An arginine sits in a run of loops near the start of the target, a BspA family leucine-rich repeat surface protein from Campylobacter sp. It has hydrophobic residues and an asparagine for neighbors, and the binder facing it is a nanobody.

Target sequence: MDTSAITDMSNLFLRAKRTNFSGIESWDTSNVITMEGMFARCTRFNIPIRCWNVNSIENMESMFNGAKIFNQSLDKWRPVNLKN

Starting nanobody: QVQLQESGGGLVQAGGSLRLSCAASGSDSPLNLVGWYRQAPGKQRELVAVIFDENTAYADSVKGRFTISRDNAKNTVYLQMDSLRPEDTAVYYCNAILDDDTGPDYWGQGTQVTVSS

Folding the sequences together gives this model.
């Protein structure tokens, strides 16, 4: 899925009950401005998103709040525009 | 074989509305991650809306005018397109993964939307 036209992904997986997240690891996130709450209370989420481009993101507040099994490296993330 | 089928396209005047539908055949598995794409002649295909569970995201070009929704009882995803503009003219495709399937995503054949001024 080519997500390059999406700038607001806030709450996109908030409280998601489904477990099939196949393909989201390859999303183009380079134009995304906010991921606020994107995986909040998404208790089954554990997809490798290390390679997402987060350079344009200004808000990640509560992005993983309650994402209880999430355990992926974010060491490549360079959120240079982050405000929250 | 799983197949997605779009419907609801057509010719409409600028400012008008259309509702597209996307349904799967060949499986009873629920639609999971569903996106609506569009492709105008000579342009790259672009995602305009996505839904996962009850949650949605939109491209800036359609935000406030298009609404993606789902009816789980009918296993169908809709794109309500309001305030249509000539630049919305394109073939619209649905793209989906199924809830119990880790295979590749599926594409529909597309439905033409033409907005006249």
């Amino acid at each position: 899925m080519d997500t390059s036209a999406i700038t607001d992904m806030s709450n996109l997986f908030l409280r998601a009950k489904r477990t099939n997240f196949s393909g989201i690891e390859s999303w183009d996130t380079s134009n995304v401005i906010t991921m606020e709450g994107m995986f909040a209370r998404c208790t089954r989420f554990n997809i490798p998103i290390r390679c997402w481009n987060v350079n344009s993101i200004e808000n990640m507040e509560s992005m993983f709040n309650g994402a209880k099994i999430f355990n992926q490296s974010l060491d490549k993330w360079r959120p240079v525009n982050l405000k929250n | 074989q799983v197949q997605l089928q779009e419907s609801g396209g057509g010719l409409v005047q600028a400012g008008g509305s259309l509702r597209l539908s996307c349904a799967a055949s060949g499986s009873d598995s629920p639609l999971n991650l569903v996106g609506w794409y569009r492709q105008a002649p000579g342009k790259q295909r672009e995602l305009v809306a996505v839904i996962f569970d009850e949650n949605t995201a939109y491209a800036d070009s359609v935000k406030g005018r298009f609404t993606i929704s789902r009816d789980n009882a009918k296993n169908t995803v809709y794109l309500q397109m309001d305030s249509l503009r000539p630049e919305d003219t394109a073939v619209y495709y649905c793209n989906a993964i199924l809830d119990d399937d880790t295979g590749p995503d599926y594409w529909g054949q597309g439905t033409q939307v033409t907005v006249s001024s």

All structures and binding effects described here come from computer prediction, not from experiments. Numbering is sequential along each chain rather than an antibody scheme.

That arginine is the target's R18, and at the outset it forms salt bridges with the binder's D53 and D99. Nearby, all three binder CDR loops make contact, while the framework meets the target's N-terminal stretch.

## Variant 1: positions 52, 58 and 95

The mutations are F to Y at position 52, Y to L at position 58 and N to T at position 95. In CDR2, F52 rests against the target's F13, A16, R18 and F21, while Y58 and N95 only graze the target's I6 and M1, respectively.

Following these mutations, the binder is predicted to bind more tightly, and all three carry forward. Y52 keeps the packing and adds a hydrogen bond to the target's N20 backbone. The other two remain peripheral, so the new hydroxyl is a plausible cause, though this variant doesn't isolate it.

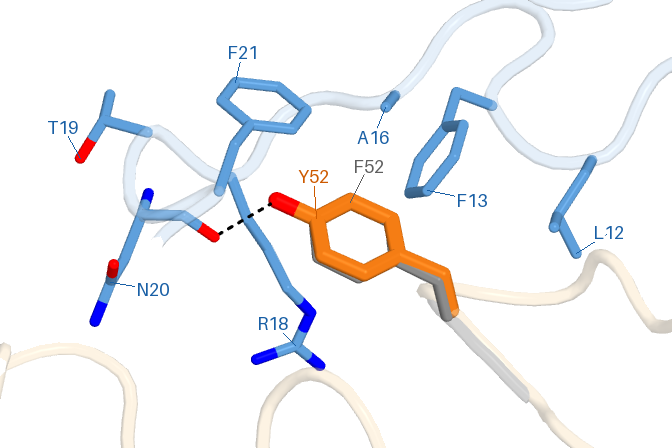
F to Y at position 52 near F13, R18, N20 and F21, with the old side chain gray, the new one orange and target residues blue. Each close-up shows one of several predicted models, with close polar atoms joined by dashes; the description keeps to bonds found in a majority of the models.

## Variant 2: position 52

Y to S at position 52 replaces the ring that spans the target's F13, A16, R18 and F21 and bonds to N20.

Predicted engagement with the target fades sharply. S52 packs only against F13 and bonds to the target's L12 backbone instead. A hydroxyl without the ring seems too short to fill this space.

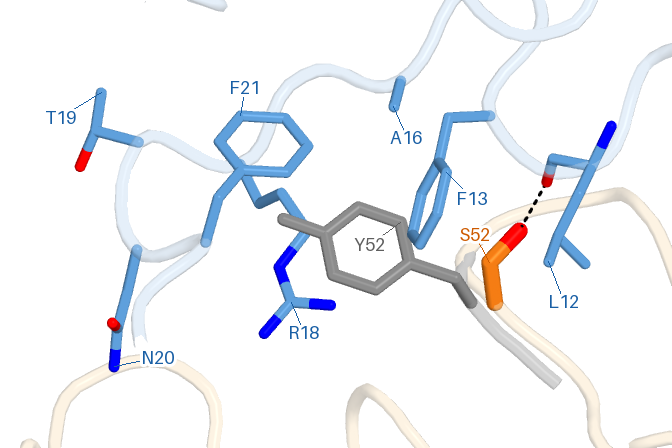
Y to S at position 52, with the target's L12, F13, N20 and F21.

## Variant 3: position 98

Next is L to I at position 98, in CDR3, where the binder's backbone hydrogen-bonds to the target's N20.

Compared with the best design so far, this binder shows a large loss of predicted affinity. I98 only brushes N20, and the bond is gone. Isoleucine branches close to the backbone, which may alter the loop's shape.

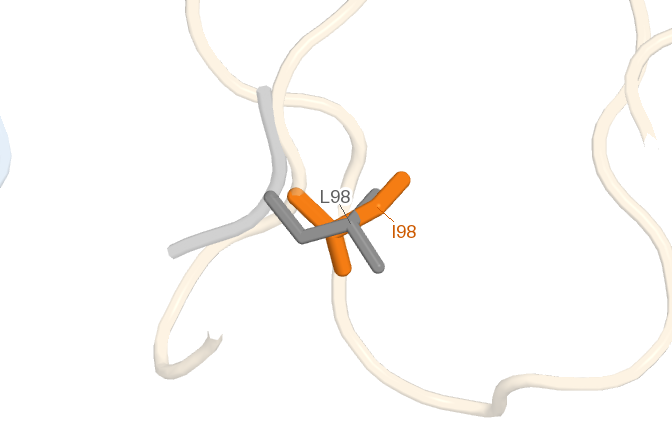
L to I at position 98, with no target residue near enough to draw.

## Variant 4: positions 31, 52 and 105

This variant combines L to Y at position 31, Y to F at position 52 and D to S at position 105. L31's backbone bonds to the target's R18, Y52 links the hydrophobic patch to N20, and D105 grazes the target's M1.

It is modelled as much the weaker binder. Y31 keeps its bond, but F52 lacks the N20 bond and F21 contact, and S105 has no steady partner. The binder's L98 also releases N20. The missing hydroxyl may contribute, but blame can't be apportioned.

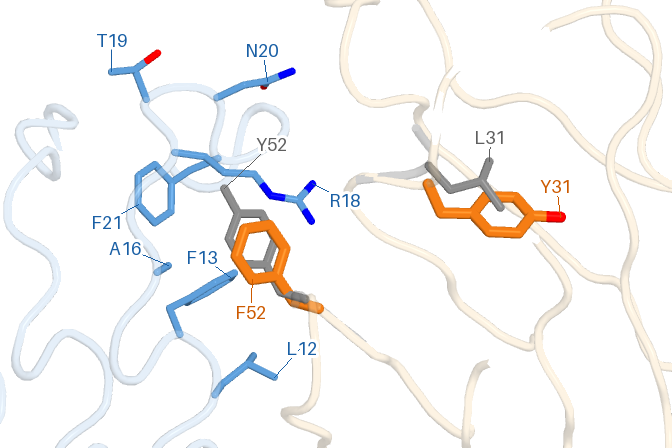
Y to F at position 52 and L to Y at position 31, with the target's F13, R18, N20 and F21.

## Variant 5: position 32

N to D at position 32 changes a CDR1 residue that hydrogen-bonds to the target's N20 backbone.

The modelled complex appears far less stable, and the binder can't be placed reliably. Asparagine can donate a hydrogen bond and aspartate normally can't, a possible explanation.

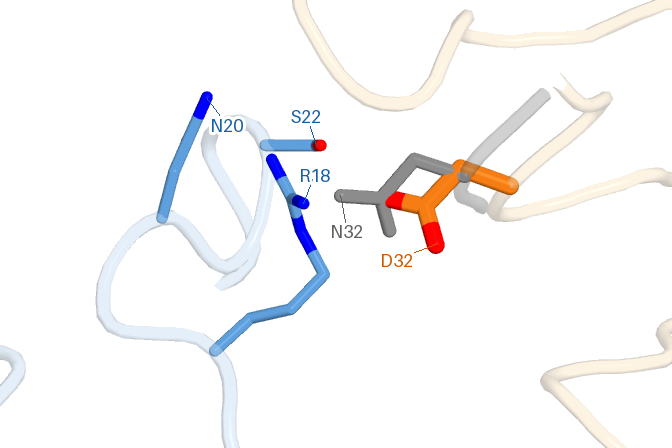
N to D at position 32, with the target's R18, N20 and S22.

## Variant 6: position 33

L to N at position 33 swaps a side chain lying against the target's M1 and W27.

Introducing it greatly lowers predicted affinity, again without a trustworthy binding arrangement. A polar amide probably suits these greasy neighbors poorly.

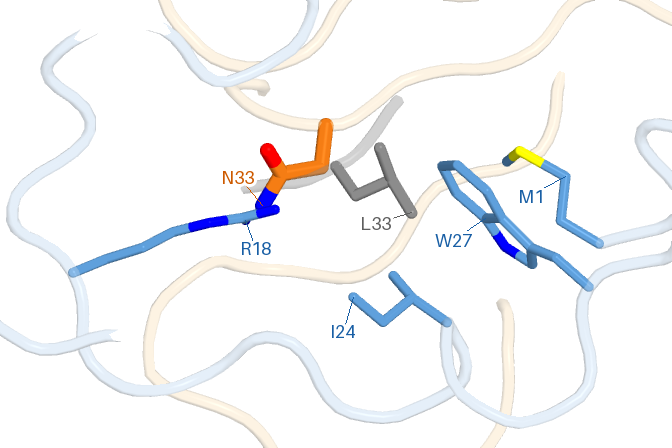
L to N at position 33, with the target's M1 and W27.

## Variant 7: position 31

The mutation is L to Q at position 31, whose backbone bonds to the target's R18.

This binder is expected to bind far less tightly. Q31 makes no lasting contact, and the binder's Y52 loses the target's N20 and F21. Leucine may help organize the surrounding loops.

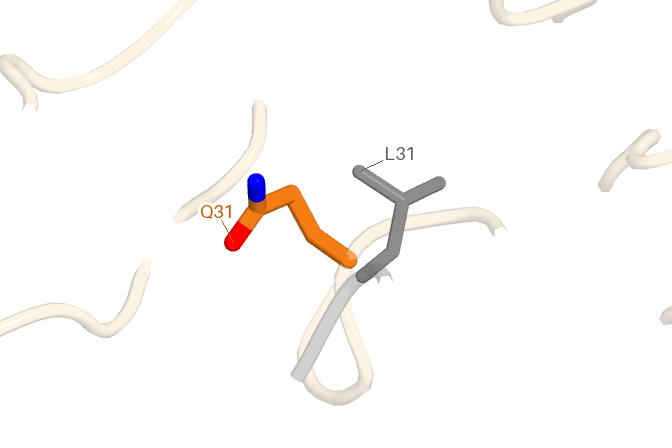
L to Q at position 31, with no target residue within drawing range.

## Variant 8: position 31

L to R at position 31 puts a positive charge on the residue whose backbone holds the target's R18.

Modelled engagement falls steeply. That bond survives, but the binder's N32 and Y52 both lose their bonds to the target's N20. Charge repulsion is possible, though neutral glutamine also fared badly, so losing leucine may matter more.

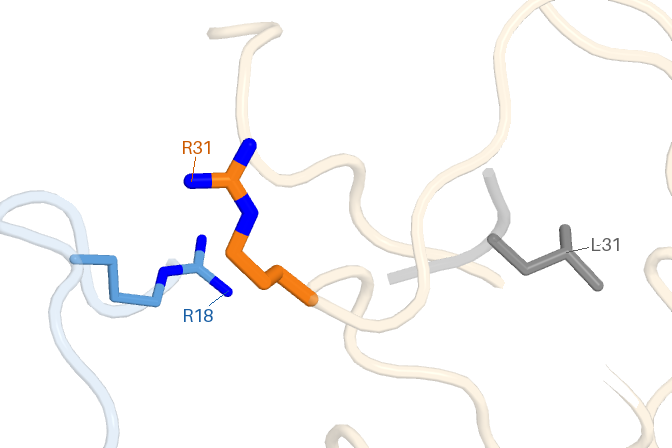
L to R at position 31 near the target's R18, with the old binder laid onto the new pose.

## Variant 9: position 97

I to D at position 97 replaces a CDR3 residue that only skims the target's N20 and S22.

Against the best design so far, the binder gains predicted affinity, and D97 is kept. It hydrogen-bonds to S22, and the binder's N32 and L33 now engage S22 too. A small polar group apparently suits this edge, outweighing losses that include binder D53's bond to the target's K17 backbone.

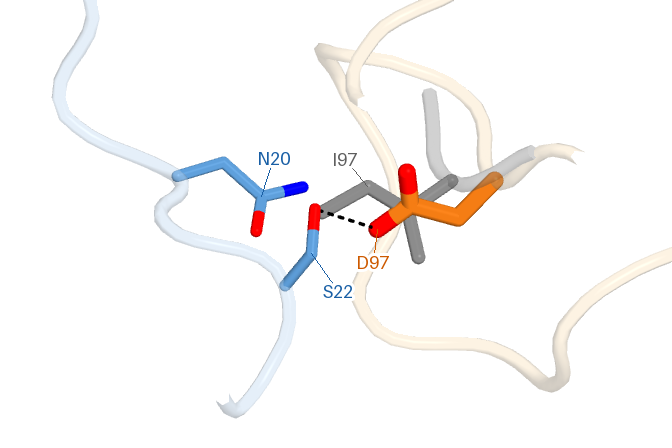
I to D at position 97, with the target's N20 and S22.

## Variant 10: position 99

D to N at position 99 neutralizes a residue that packs and forms a salt bridge with the target's R18, while its backbone bonds to N20.

This variant is predicted to be the weaker binder. N99 holds no steady contact. With the shape nearly unchanged, the negative charge is probably what secures this position.

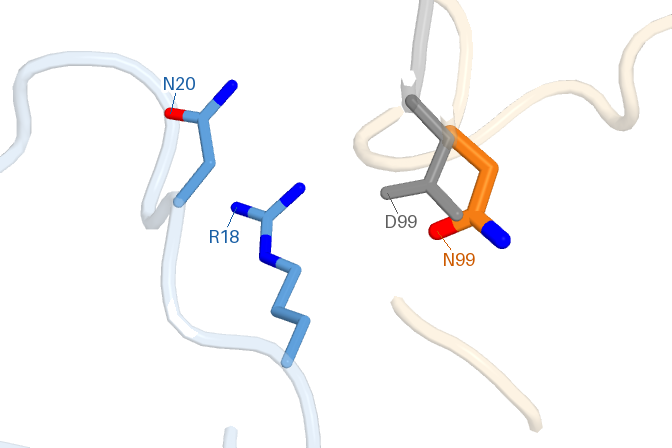
D to N at position 99, with the target's R18 and N20.

## Variant 11: position 57

A to D at position 57 alters a small CDR2 residue tucked against the target's L12.

Carrying it, the complex appears much less stable in the model, with no dependable placement. There may be neither room nor a partner for a charge beside that leucine.

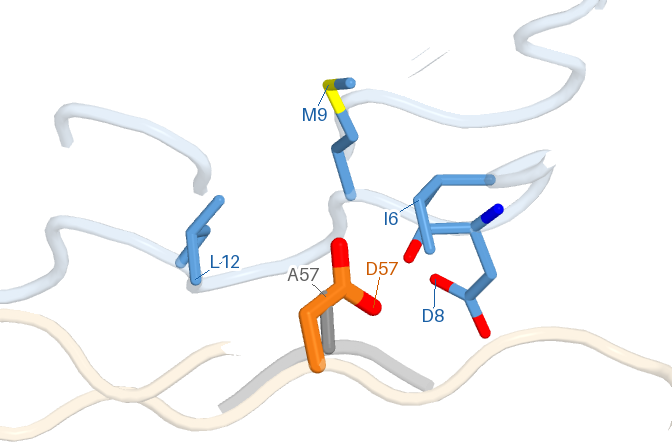
A to D at position 57, laid onto the earlier design's pose near the target's I6, D8 and L12.

## Variant 12: positions 31, 52 and 101

Here L to I at position 31 joins Y to F at position 52 and D to N at position 101. The backbones of L31 and D101 bond to the target's R18 and N20, respectively, and Y52 also bonds to N20.

Together they lower predicted affinity sharply. All those bonds vanish, and the binder's N32 leaves N20 as well. Even conservative swaps seem able to unravel this network, though no single culprit emerges.

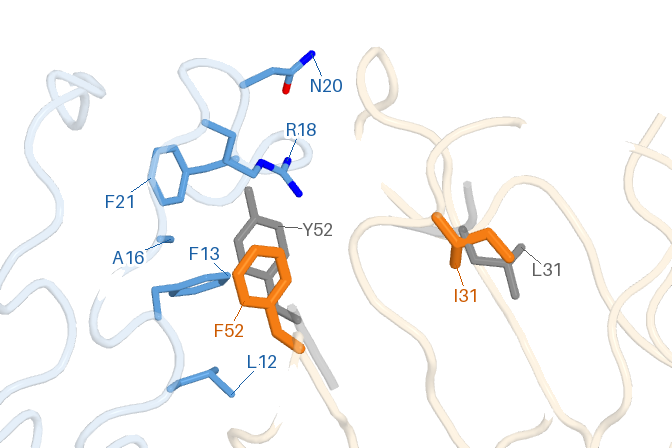
Y to F at position 52 and L to I at position 31, with the target's F13, R18, N20 and F21.

## Variant 13: position 52

Y to R at position 52 exchanges the ring on the target's F13 and F21 for a flexible, charged chain.

The binder is predicted to hold on much less tightly, and it docks differently. R52 moves to the target's N11, L12 and L14, close to the like-charged R15. Length evidently can't substitute for the ring.

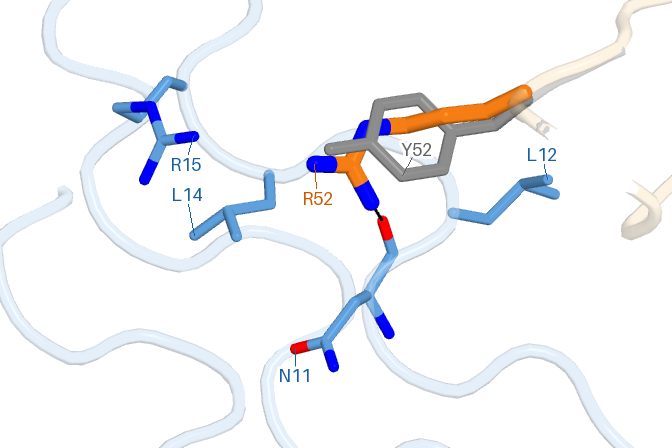
Y to R at position 52 near the target's N11, L12, L14 and R15, with the old binder laid onto the new pose.

## Variant 14: positions 30, 52 and 97

The mutations are P to D at position 30, Y to I at position 52 and D to Q at position 97. P30 grazes the target's R18, Y52 covers the patch around F21, and D97 bonds to S22.

Computed engagement fades markedly. D30 finds no stable partner, I52 reaches only the target's L12 and F13, and Q97 bonds to R18 instead. The binder's N32 also leaves N20, suggesting the combined changes shift the loops.

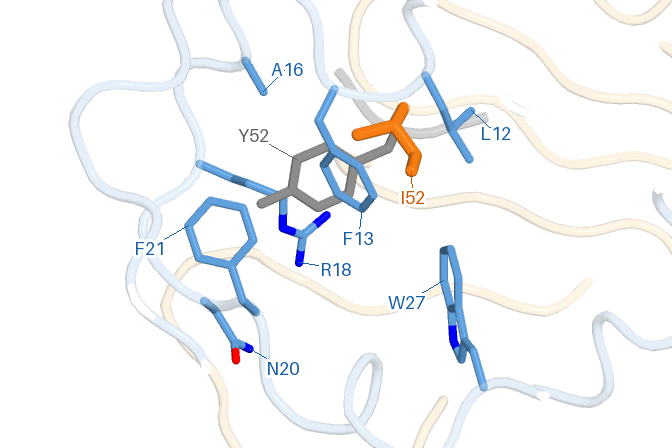
Y to I at position 52, with the target's L12, F13, R18 and F21.

## Variant 15: positions 53, 56 and 99

D to G at position 53 comes with T to I at position 56 and D to Q at position 99. D53 now only skims the target's R15 through R18, T56 skims L12, and D99 pairs with R18.

Relative to the best design so far, predicted affinity drops heavily. G53 loses touch and I56 stays marginal. Q99 hydrogen-bonds to R18 without a salt bridge, and the lost charge is probably part of the cost.

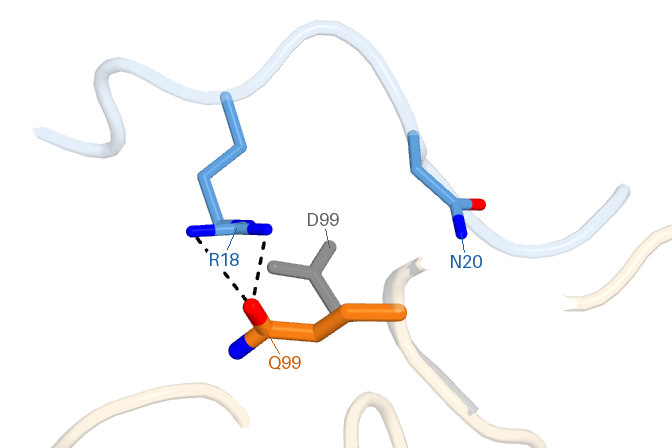
D to Q at position 99, with the target's R18 and N20.

## Variant 16: positions 31, 58 and 99

This one carries L to D at position 31, L to W at position 58 and D to L at position 99. L31's backbone and D99's side chain hold the target's R18, while L58 grazes I6.

It comes out as the weaker binder in the prediction. D31 takes over the salt bridge, L99 packs against the target's F13, R18 and F21, and W58 stays peripheral. The binder's N32 loses N20 and S22, a loss the new contacts apparently don't offset.

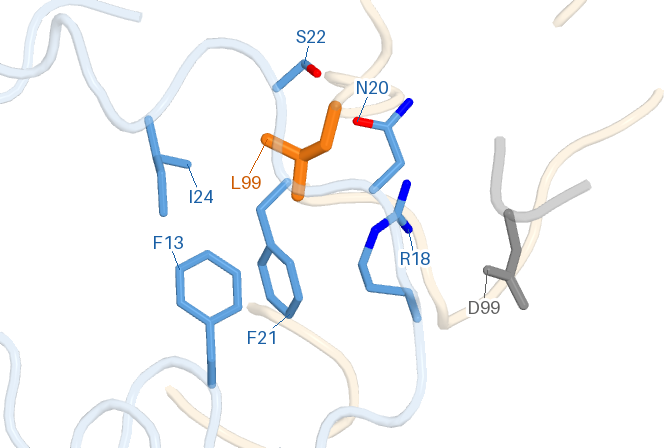
D to L at position 99 near the target's F13, R18 and F21, with the old binder laid onto the new pose.

## Variant 17: positions 53, 59 and 98

The set is D to L at position 53, A to K at position 59 and L to G at position 98. D53 lies loosely by the target's R15 through R18, A59 grazes A5 and I6, and L98's backbone bonds to N20.

The predicted complex appears far less stable. L53 makes only glancing contact, K59 leans on A5, and G98's backbone switches to R18. Glycine may loosen CDR3, although its effect isn't separated from the others.

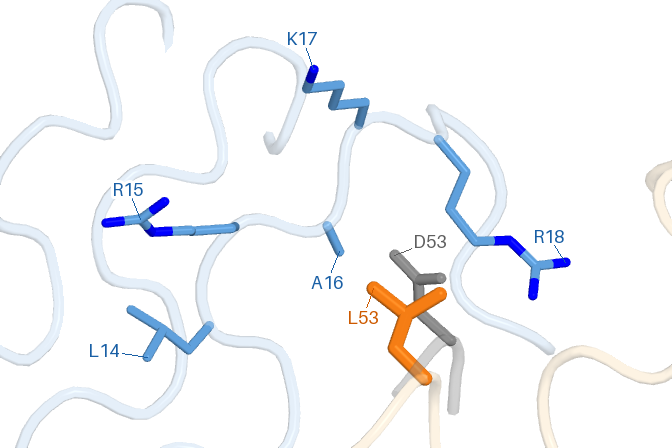
D to L at position 53, with the target's L14, A16, K17 and R18.

## Variant 18: position 53

D to E at position 53 lengthens a side chain that lightly touches the target's R15 through R18.

Introducing it raises predicted affinity, and E53 is kept. It packs against the target's A16 and R18 and hydrogen-bonds to the backbone of K17 and R18. The extra methylene probably supplies the reach.

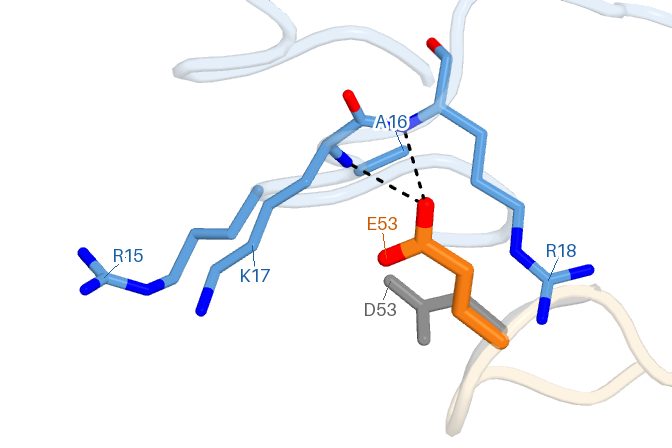
D to E at position 53, with the target's A16, K17 and R18.

## Variant 19: positions 33, 52 and 53

The mutations are L to T at position 33, Y to L at position 52 and E to D at position 53. L33 rests on the target's M1, S22 and W27, Y52 spans F13 to F21, and E53 grips the K17 and R18 backbone.

This binder is expected to bind far less tightly. T33 trades its packing for a bond to R18, L52 reaches only the target's L12 and F13, and D53 loses its grip. Each shorter side chain plausibly contributes.

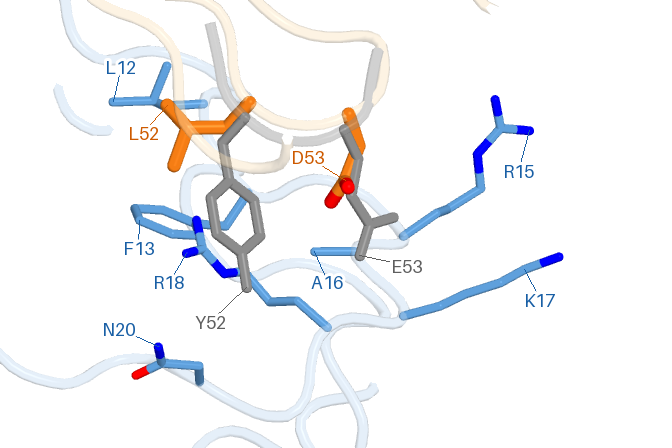
Y to L at position 52 and E to D at position 53, with the target's L12, F13, K17 and R18.

## The overall best design

Variant 18 is the best, with Y52, E53, L58, T95 and D97 as its differences from the start. It is predicted to bind far better than the starting nanobody, with a confidently modelled interface.

Final sequence: QVQLQESGGGLVQAGGSLRLSCAASGSDSPLNLVGWYRQAPGKQRELVAVIYEENTALADSVKGRFTISRDNAKNTVYLQMDSLRPEDTAVYYCTADLDDDTGPDYWGQGTQVTVSS

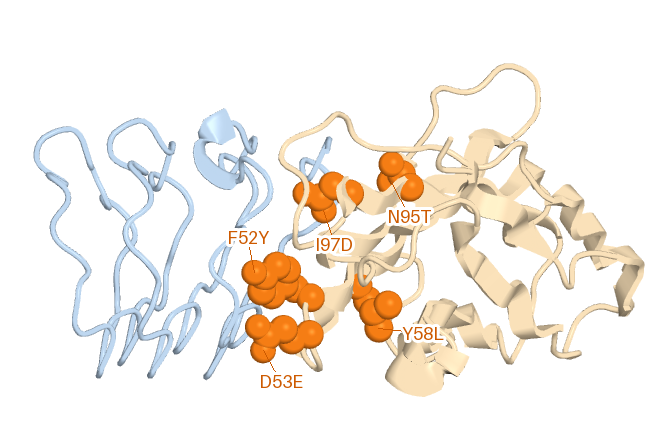
The whole final complex, with the target pale blue, the binder pale orange and side chains that differ from the start as orange spheres.

## What this target wants

The predictions favor a binder that surrounds the target's R18, N20 and S22 with polar partners and covers the hydrophobic residues beside them. On the binder, that means tyrosine at 52 for both packing and hydrogen bonding, glutamate at 53 to reach the target's backbone, aspartate at 97 for S22, aspartate at 99 for R18, and asparagine at 32 for N20.

They also favor leucine at 33 against the target's M1 and W27, alanine at 57 against L12, and leucines at 31 and 98, which may shape the loops for backbone bonding. The binder's Y37, L47, N55, D60 and K63 add contacts but were never varied.

In these models, the things to avoid are removing the ring at 52, neutralizing 99, putting polar groups at 33 or 57, and any change that pulls the binder's loops away from the target's N20.